User: The target is a copper-binding protein from Caulobacteraceae: MEGIGVVRAIDPAAGRITISYEPIEHLNWPSGTMPFRVGKTALLEGMTVGTKVRFRLESQEITDLKPF

The starting antibody Fv, numbered sequentially along each chain, is: VH: QVQLQQSGGGSVKPGGSLKLSCSASGFTISNGHMSWVRQTPEKRLEWVASMSLEDMTQYPDTVKGRFTISRDTVKNIVYLQMSSLRSEDTAMYYCVRYEIYNRYWGQGTTVTVSS VL: DVLLTQTPLSLPVSLGEQASISCRSSQSLGDDPSFTLLEWYLQKPGQSPKLLIYKVSNRASGVPDRFSGSGSGTDFTLKISRVEAEDLGIYYCFQLTQLPYTFGGGTKLEIK

Backbone model:
């Protein structure tokens, strides 16, 4: 699934990024804030708190992560 | 209509365990953000567990390692397994369903931890 | 952890008066309304809490328009334009912008 959010925290050593995300309308899923595991630690390079991001989530981990 | 019916509360001594149940109707739990929130005797509200996107779970440090949220998608039930209970865990426990435009709360079940 | 401080702790009002409840956070919850996850709940005597407002200012389904929310950053307000008897109870703010999610301490709305 794909989502849009803002970065709240980054833990490179644990390979995690905390994101507050927008609602997922087709699932009736409200906004929330979660720590996500990234599939590649390289996805975290250059990320800062407050960055707005588009992300792709597959099998409990982020497989694509880009600022916009 | 969304309804959450809770059961499984009671009294236990410190160090004991309980498993709370939250039976859902009007929606499928496998597609839902579910949480547990407790209310102390002093009426303070405290978030204690969430099961969110792709069944990922979150807990505050106060209960992490002692409480486990889980679900049975066949029976449409959310559980809170509580272990190593302490007197400060005494509270009314609510299960909560989060949707975009509303939150649905169960009726609550009382947990009392005392010697 | 984000501490939410509500004032007043107790708010006596007459029916038909306006009521105003403050929630202050110990950390900014941001200024972008799309990502400021601050909510207001009402718990009537003997009932479970019910959502009134999500994302600072959006009324939940079925909530009358006499309830309104506002604010940004660290300061948030719930207003009730004309208090009715069914509005009595304890009001809580709640944030899920930062982990762990935290509630305010509550404000009891009661009739003079």
């Amino acid at each position: 699934m794909e989502g849009i959010g803002v970065v709240r925290a980054i833990d490179p050593a644990a390979g995690r990024i905390t994101i507050s995300y927008e609602p997922i309308e087709h699932l009736n899923w409200p906004s929330g804030t979660m720590p996500f595991r990234v599939g590649k630690t390289a996805l975290l390079e250059g990320m800062t708190v407050g960055t707005k991001v588009r992300f792709r989530l597959e099998s409990q981990e982020i497989t694509d992560l880009k600022p916009f | 209509q969304v309804q959450l019916q809770q059961s499984g509360g009671g009294s236990v001594k410190p160090g004991g365990s309980l498993k709370l149940s939250c039976s859902a109707s009007g929606f499928t739990i496998s597609n839902g953000h579910m949480s547990w929130v407790r209310q102390t005797p002093e009426k303070r509200l405290e978030w204690v567990a969430s099961m969110s996107l792709e069944d990922m779970t979150q807990y505050p440090d106060t209960v992490k390692g002692r409480f486990t949220i889980s679900r049975d998608t066949v029976k449409n039930i959310v559980y809170l397994q509580m272990s190593s209970l302490r007197s400060e865990d005494t509270a009314m426990y609510y299960c909560v369903r989060y949707e975009i435009y509303n939150r649905y709360w169960g009726q609550g079940t009382t947990v009392t931890v005392s010697s | 952890d984000v501490l939410l401080t509500q004032t007043p702790l107790s708010l006596p009002v007459s029916l038909g008066e306006q009521a105003s409840i403050s929630c202050r956070s110990s950390q900014s919850l941001g200024d972008d309304p799309s990502f400021t996850l601050l909510e207001w709940y009402l718990q009537k005597p003997g009932q479970s809490p019910k959502l009134l407002i999500y994302k600072v200012s959006n009324r939940a389904s079925g909530v009358p328009d006499r309830f309104s929310g506002s604010g940004s950053g660290t300061d948030f307000t719930l207003k009730i334009s004309r208090v009715e008897a069914e509005d009595l109870g304890i009001y809580y703010c709640f944030q899920l912008t930062q982990l762990p999610y935290t509630f305010g301490g509550g404000t009891k709305l009661e009739i003079k």

Model: All structures and mutation outcomes here are computed predictions, not measurements.

User: Round 1 makes VH R103T and VL T97K. VH R103 grazes target P30, while VL T97 rests against target R8 and hydrogen-bonds through its backbone to S20 and T33. Would these mutations disrupt binding?

Model: Yes, predicted binding is severely disrupted, and no reliable complex forms. Lysine beside target R8 may be repelled, though either mutation could be responsible. The start remains the running best.

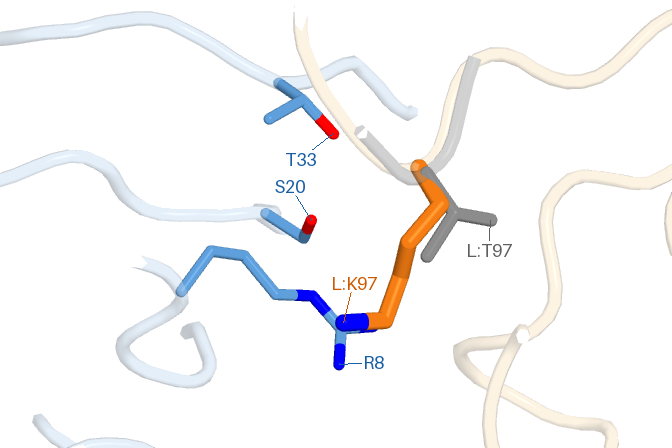
VL T97K is overlaid on the earlier pose near target R8, S20 and T33, with the old side chain gray, the new orange and target residues blue. Each close-up shows one of several predicted models, with close polar atoms joined by dashes; only those that persist from model to model count as bonds in the text.

User: Round 2 makes VH G32W and VH L53F. The glycine skims target W29, and the leucine contacts target Y21, I24, W29, M34, F36 and L57. Is binding stronger?

Model: No, predicted binding roughly matches the running best, which stays. The tryptophan meets target N28, while the phenylalanine touches just target M1 and W29. Gains and losses may cancel.

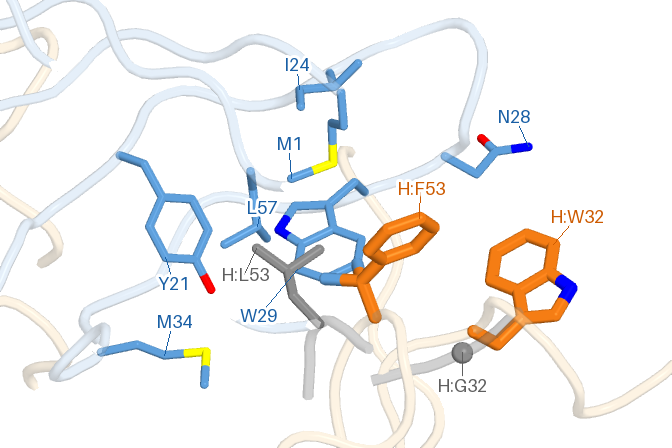
VH L53F and G32W appear with target M1, N28, W29 and M34.

User: Round 3 pairs VH G32W, again beside target W29, with VL K55L, replacing a lysine hydrogen-bonded to target S31. What happens to binding?

Model: It probably deteriorates sharply, as the model cannot place the binder with confidence. Since round 2 tolerates VH G32W, the lost lysine hydrogen bond is the likelier cause.

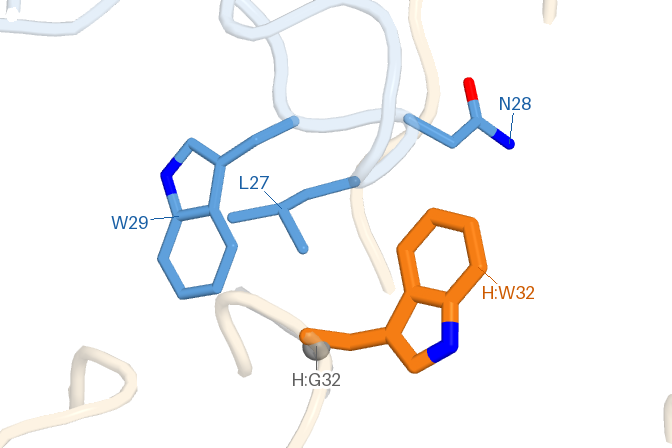
VH G32W is overlaid near target L27, N28 and W29.

User: Round 4 makes VH Y101P and VL D32H. The tyrosine brushes target E25, and the aspartate forms a salt bridge with target K52. True or false: this binds less well than the running best.

Model: True, it is predicted to bind far less well, with no dependable pose. Histidine gives up the negative charge facing target K52, and proline may distort CDR-H3.

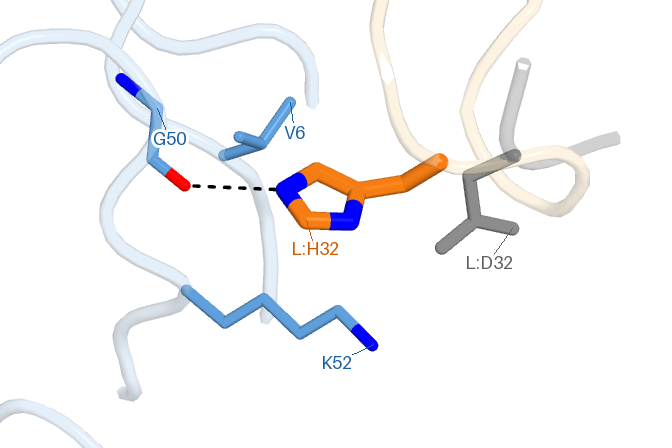
VL D32H appears with target V6, G50 and K52.

User: Round 5 makes VH M56T and VH Y98L. The methionine lies against target M34, F36, L57 and Q60, and the tyrosine against target P30. How would engagement change?

Model: Modelled engagement weakens. Leucine still reaches target P30, but threonine retains only target M34, and hydrogen bonds to target N28 and S31 disappear elsewhere. Threonine may be too short and polar for this largely hydrophobic patch.

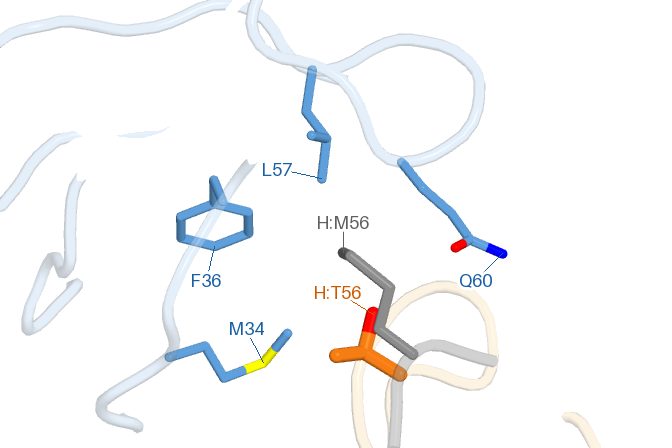
VH M56T appears with target M34, F36, L57 and Q60.

User: Round 6 makes VH Q58R and VH Y101N. The glutamine leans on target P35, and the tyrosine just reaches target E25. Keep, cut, or indifferent?

Model: Cut; predicted binding worsens greatly, leaving no trustworthy contacts to read. Arginine's size and charge may fit poorly near target P35, or CDR-H3 may need its tyrosine.

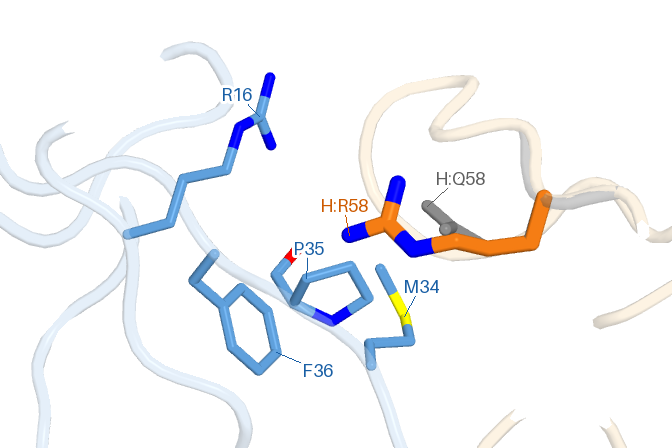
VH Q58R is overlaid near target R16, M34, P35 and F36.

User: Round 7 makes VH E54F and VL L96F. The glutamate touches target L57 and Q60 and hydrogen-bonds to the backbone of S59 and Q60. The leucine's backbone bonds to target T33. Would this disrupt binding?

Model: No, it enhances predicted binding, and both mutations enter the running best. VH F54 lies against target L57 and S59, VL F96 adds contact with target G32, and each keeps its own backbone hydrogen bond. Aromatic packing plausibly outweighs losing the glutamate's bonds and some VH L53 contacts, though neither mutation can claim the credit alone.

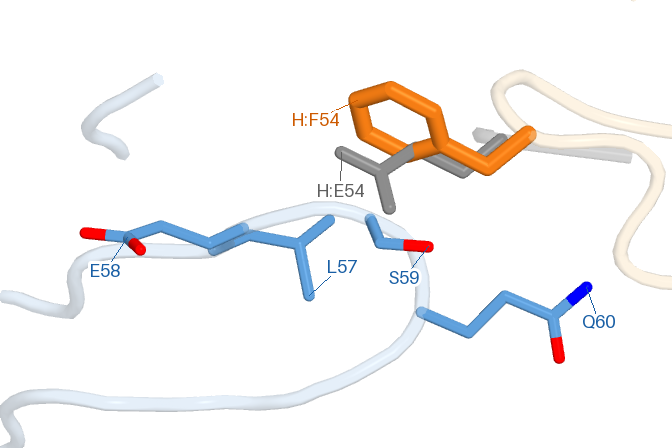
VH E54F appears with target L57, S59 and Q60.

User: Round 8 makes VL S34R and VL Y101P. The serine grazes target E22, and the tyrosine hydrogen-bonds to the backbone of target T33. Does this bind more strongly than the running best?

Model: Yes, stronger binding is predicted, and both are carried forward. The arginine settles against target E22, although close to positively charged K52. The proline makes no lasting contact, but VL L99 gains target T18. Either the acidic partner or a reshaped CDR-L3 could explain the improvement.

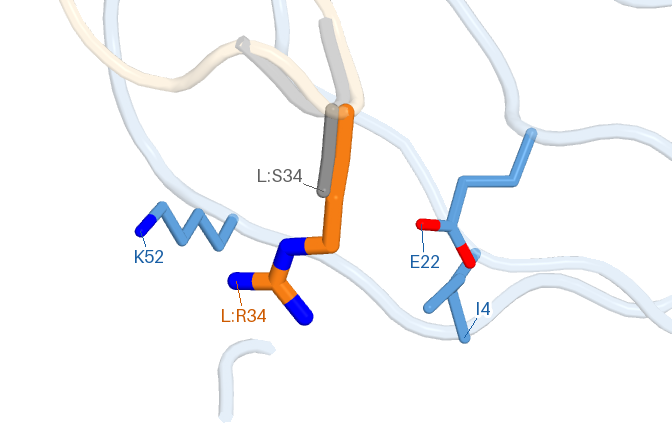
VL S34R appears with target I4, E22 and K52.

User: Round 9 makes VL F35Y and VL L99K. The phenylalanine covers target I4, G5, V6, E22 and K52, with a backbone bond to R8. The leucine contacts target T18, T33 and P35. What happens to binding?

Model: It probably deteriorates badly, with no convincing complex predicted. Burying a new hydroxyl or a charge where nonpolar side chains fit may be costly.

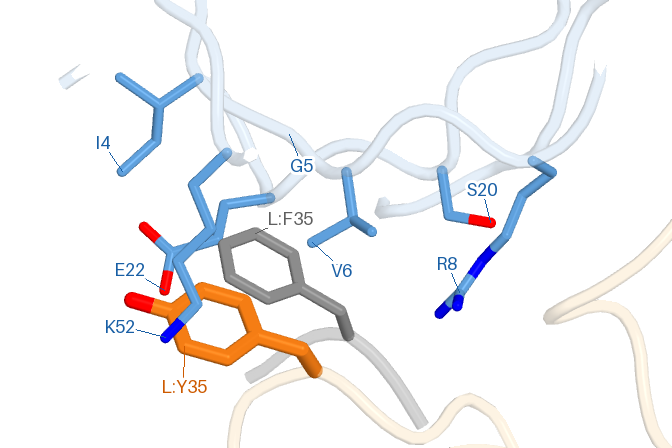
VL F35Y is overlaid near target G5, V6, E22 and K52.

User: Round 10 changes that same phenylalanine with VL F35V and adds VL L37R, where leucine rests on target S31 and G32. True or false: binding falls below the running best.

Model: True, predicted binding falls far below it, and the binder's placement becomes uncertain. Valine probably cannot cover the ring's footprint, and arginine may crowd the target backbone.

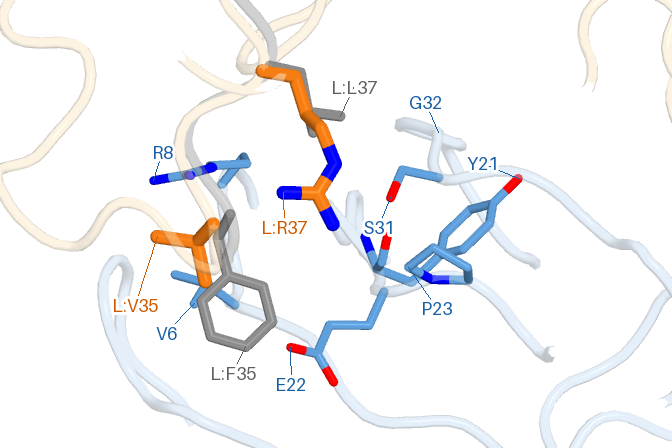
VL F35V and L37R are overlaid near target V6, E22, S31 and G32.

User: Round 11 makes VH F54L and the reversion VL F96L. The VH ring touches target L57 and S59, and the VL ring target G32. How would engagement change?

Model: It weakens in the prediction. Both backbone hydrogen bonds survive, but those ring contacts vanish, and VH L54 touches target Q60 instead. This supports aromatic packing without showing which ring matters more.

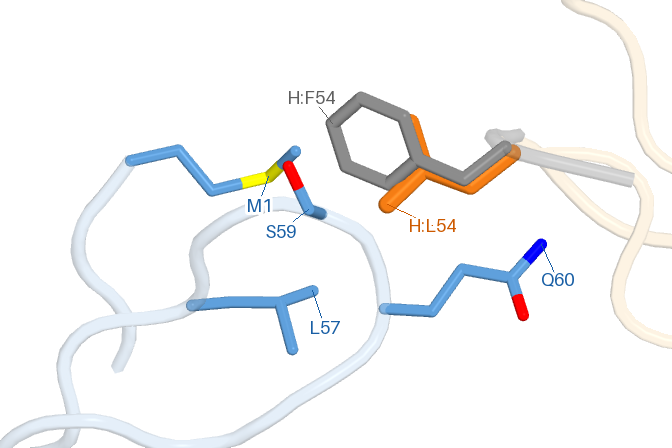
VH F54L appears with target M1, L57, S59 and Q60.

User: Round 12 makes VH F54W, at the ring beside target L57 and S59, and VL L99D, at the leucine against target T18, T33 and P35. Keep, cut, or indifferent?

Model: Cut; computed binding is much worse, with no credible pose. As in round 9, a charge replaces VL L99 and may be hard to bury, though tryptophan could also be too bulky.

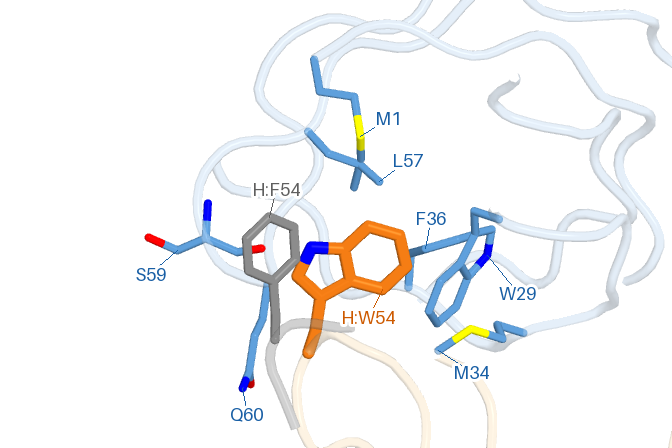
VH F54W appears with target M1, L57, S59 and Q60.

User: Round 13 replaces that ring through VH F54S and adds VL K55A, at the lysine bonded to target S31. Would this disrupt binding?

Model: Yes, severe disruption is predicted, and no clear binding arrangement emerges. Removing the lysine echoes round 3, but serine also sacrifices the ring's packing, so both may contribute.

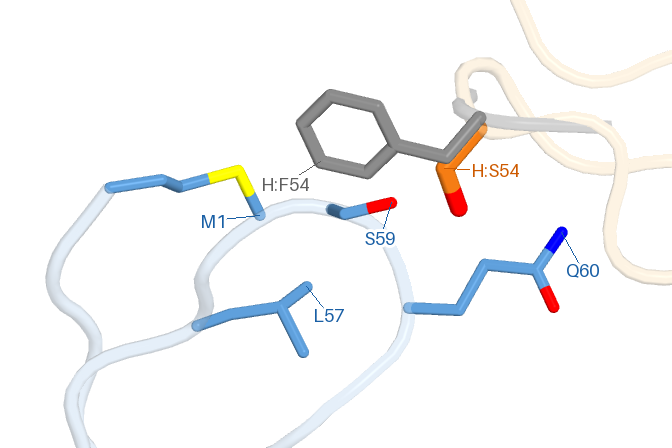
VH F54S is overlaid near target M1, L57, S59 and Q60.

User: Round 14 makes VH G32S and VL R34L. The glycine skims target W29, and the arginine contacts target E22 near K52. Does stronger binding result?

Model: No, predicted binding is about level, so the running best stands. Serine only grazes target W29, leucine only grazes target E22, and VH Y98 regains target P30. The arginine thus seems dispensable, perhaps because attraction to target E22 is offset by repulsion from K52.

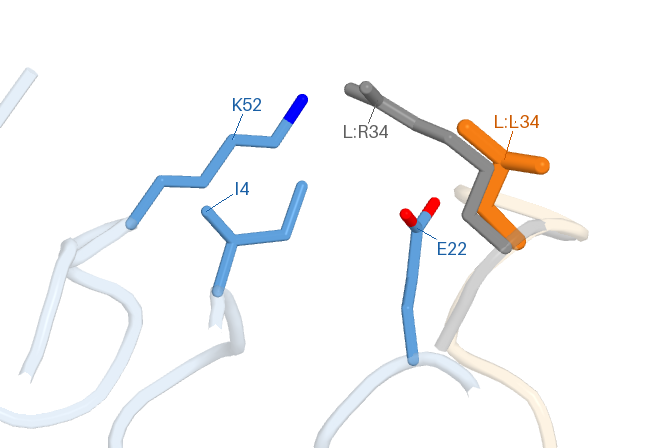
VL R34L appears with target I4, E22 and K52.

User: Round 15 makes VH H33E and VL L29M. The histidine lightly touches target P30, and the leucine just reaches target R8. What happens to binding?

Model: It probably improves, and the prediction makes this the running best. The glutamate merely brushes target Y21 and W29, and the methionine target R8. VL L99 gains target M34, while VH I100 and VH Y101 lose contacts with target E25. These shifts do not clearly explain the gain.

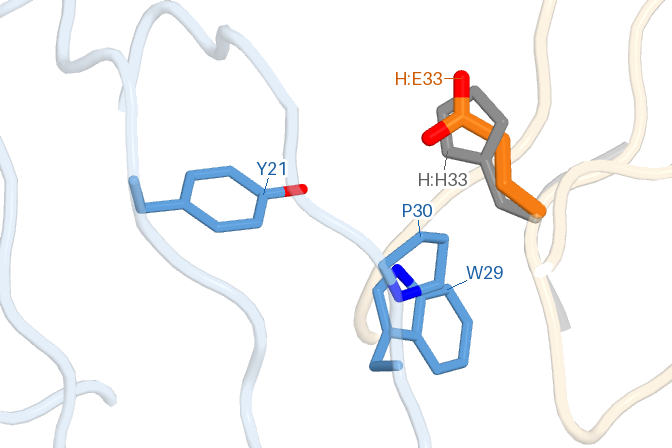
VH H33E appears with target Y21, W29 and P30.

User: Which design is best overall?

Model: The round 15 design, predicted to bind far better than the start, in a confidently modelled complex. It carries VH H33E and E54F with VL L29M, S34R, L96F and Y101P.

Its sequence is: VH: QVQLQQSGGGSVKPGGSLKLSCSASGFTISNGEMSWVRQTPEKRLEWVASMSLFDMTQYPDTVKGRFTISRDTVKNIVYLQMSSLRSEDTAMYYCVRYEIYNRYWGQGTTVTVSS VL: DVLLTQTPLSLPVSLGEQASISCRSSQSMGDDPRFTLLEWYLQKPGQSPKLLIYKVSNRASGVPDRFSGSGSGTDFTLKISRVEAEDLGIYYCFQFTQLPPTFGGGTKLEIK

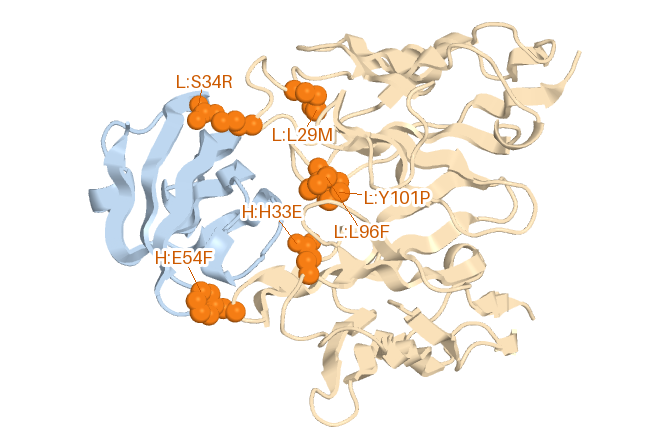
The whole final complex shows the target in pale blue, the binder in pale orange and the changed side chains as orange spheres.

User: What does this target want from a binder?

Model: The predictions favor hydrophobic packing supported by hydrogen bonds. VH L53, F54 and M56 cover the target surface around I24, W29, M34 and L57, with VH I100 against target P23 and P30. Phenylalanines at VH 54 and VL 96 are favored as a pair. The best design also keeps nonpolar VL F35 on target G5 and V6, VL L37 on target S31 and G32, and VL L99 on target M34 and P35.

The favored polar partners are acidic VL D32 for target K52, VL K55 for target S31, and neutral VH Q58 and VL T97 near target T33. VH 32 and VL 34 appear more tolerant.

The predictions argue against charge at VL 99, replacing VL F35 or VL K55, shrinking VH F54 or VH M56, and adding positive charge at VH 58, VL 37 or VL 97. Because every round pairs two mutations, each single-position preference remains an inference.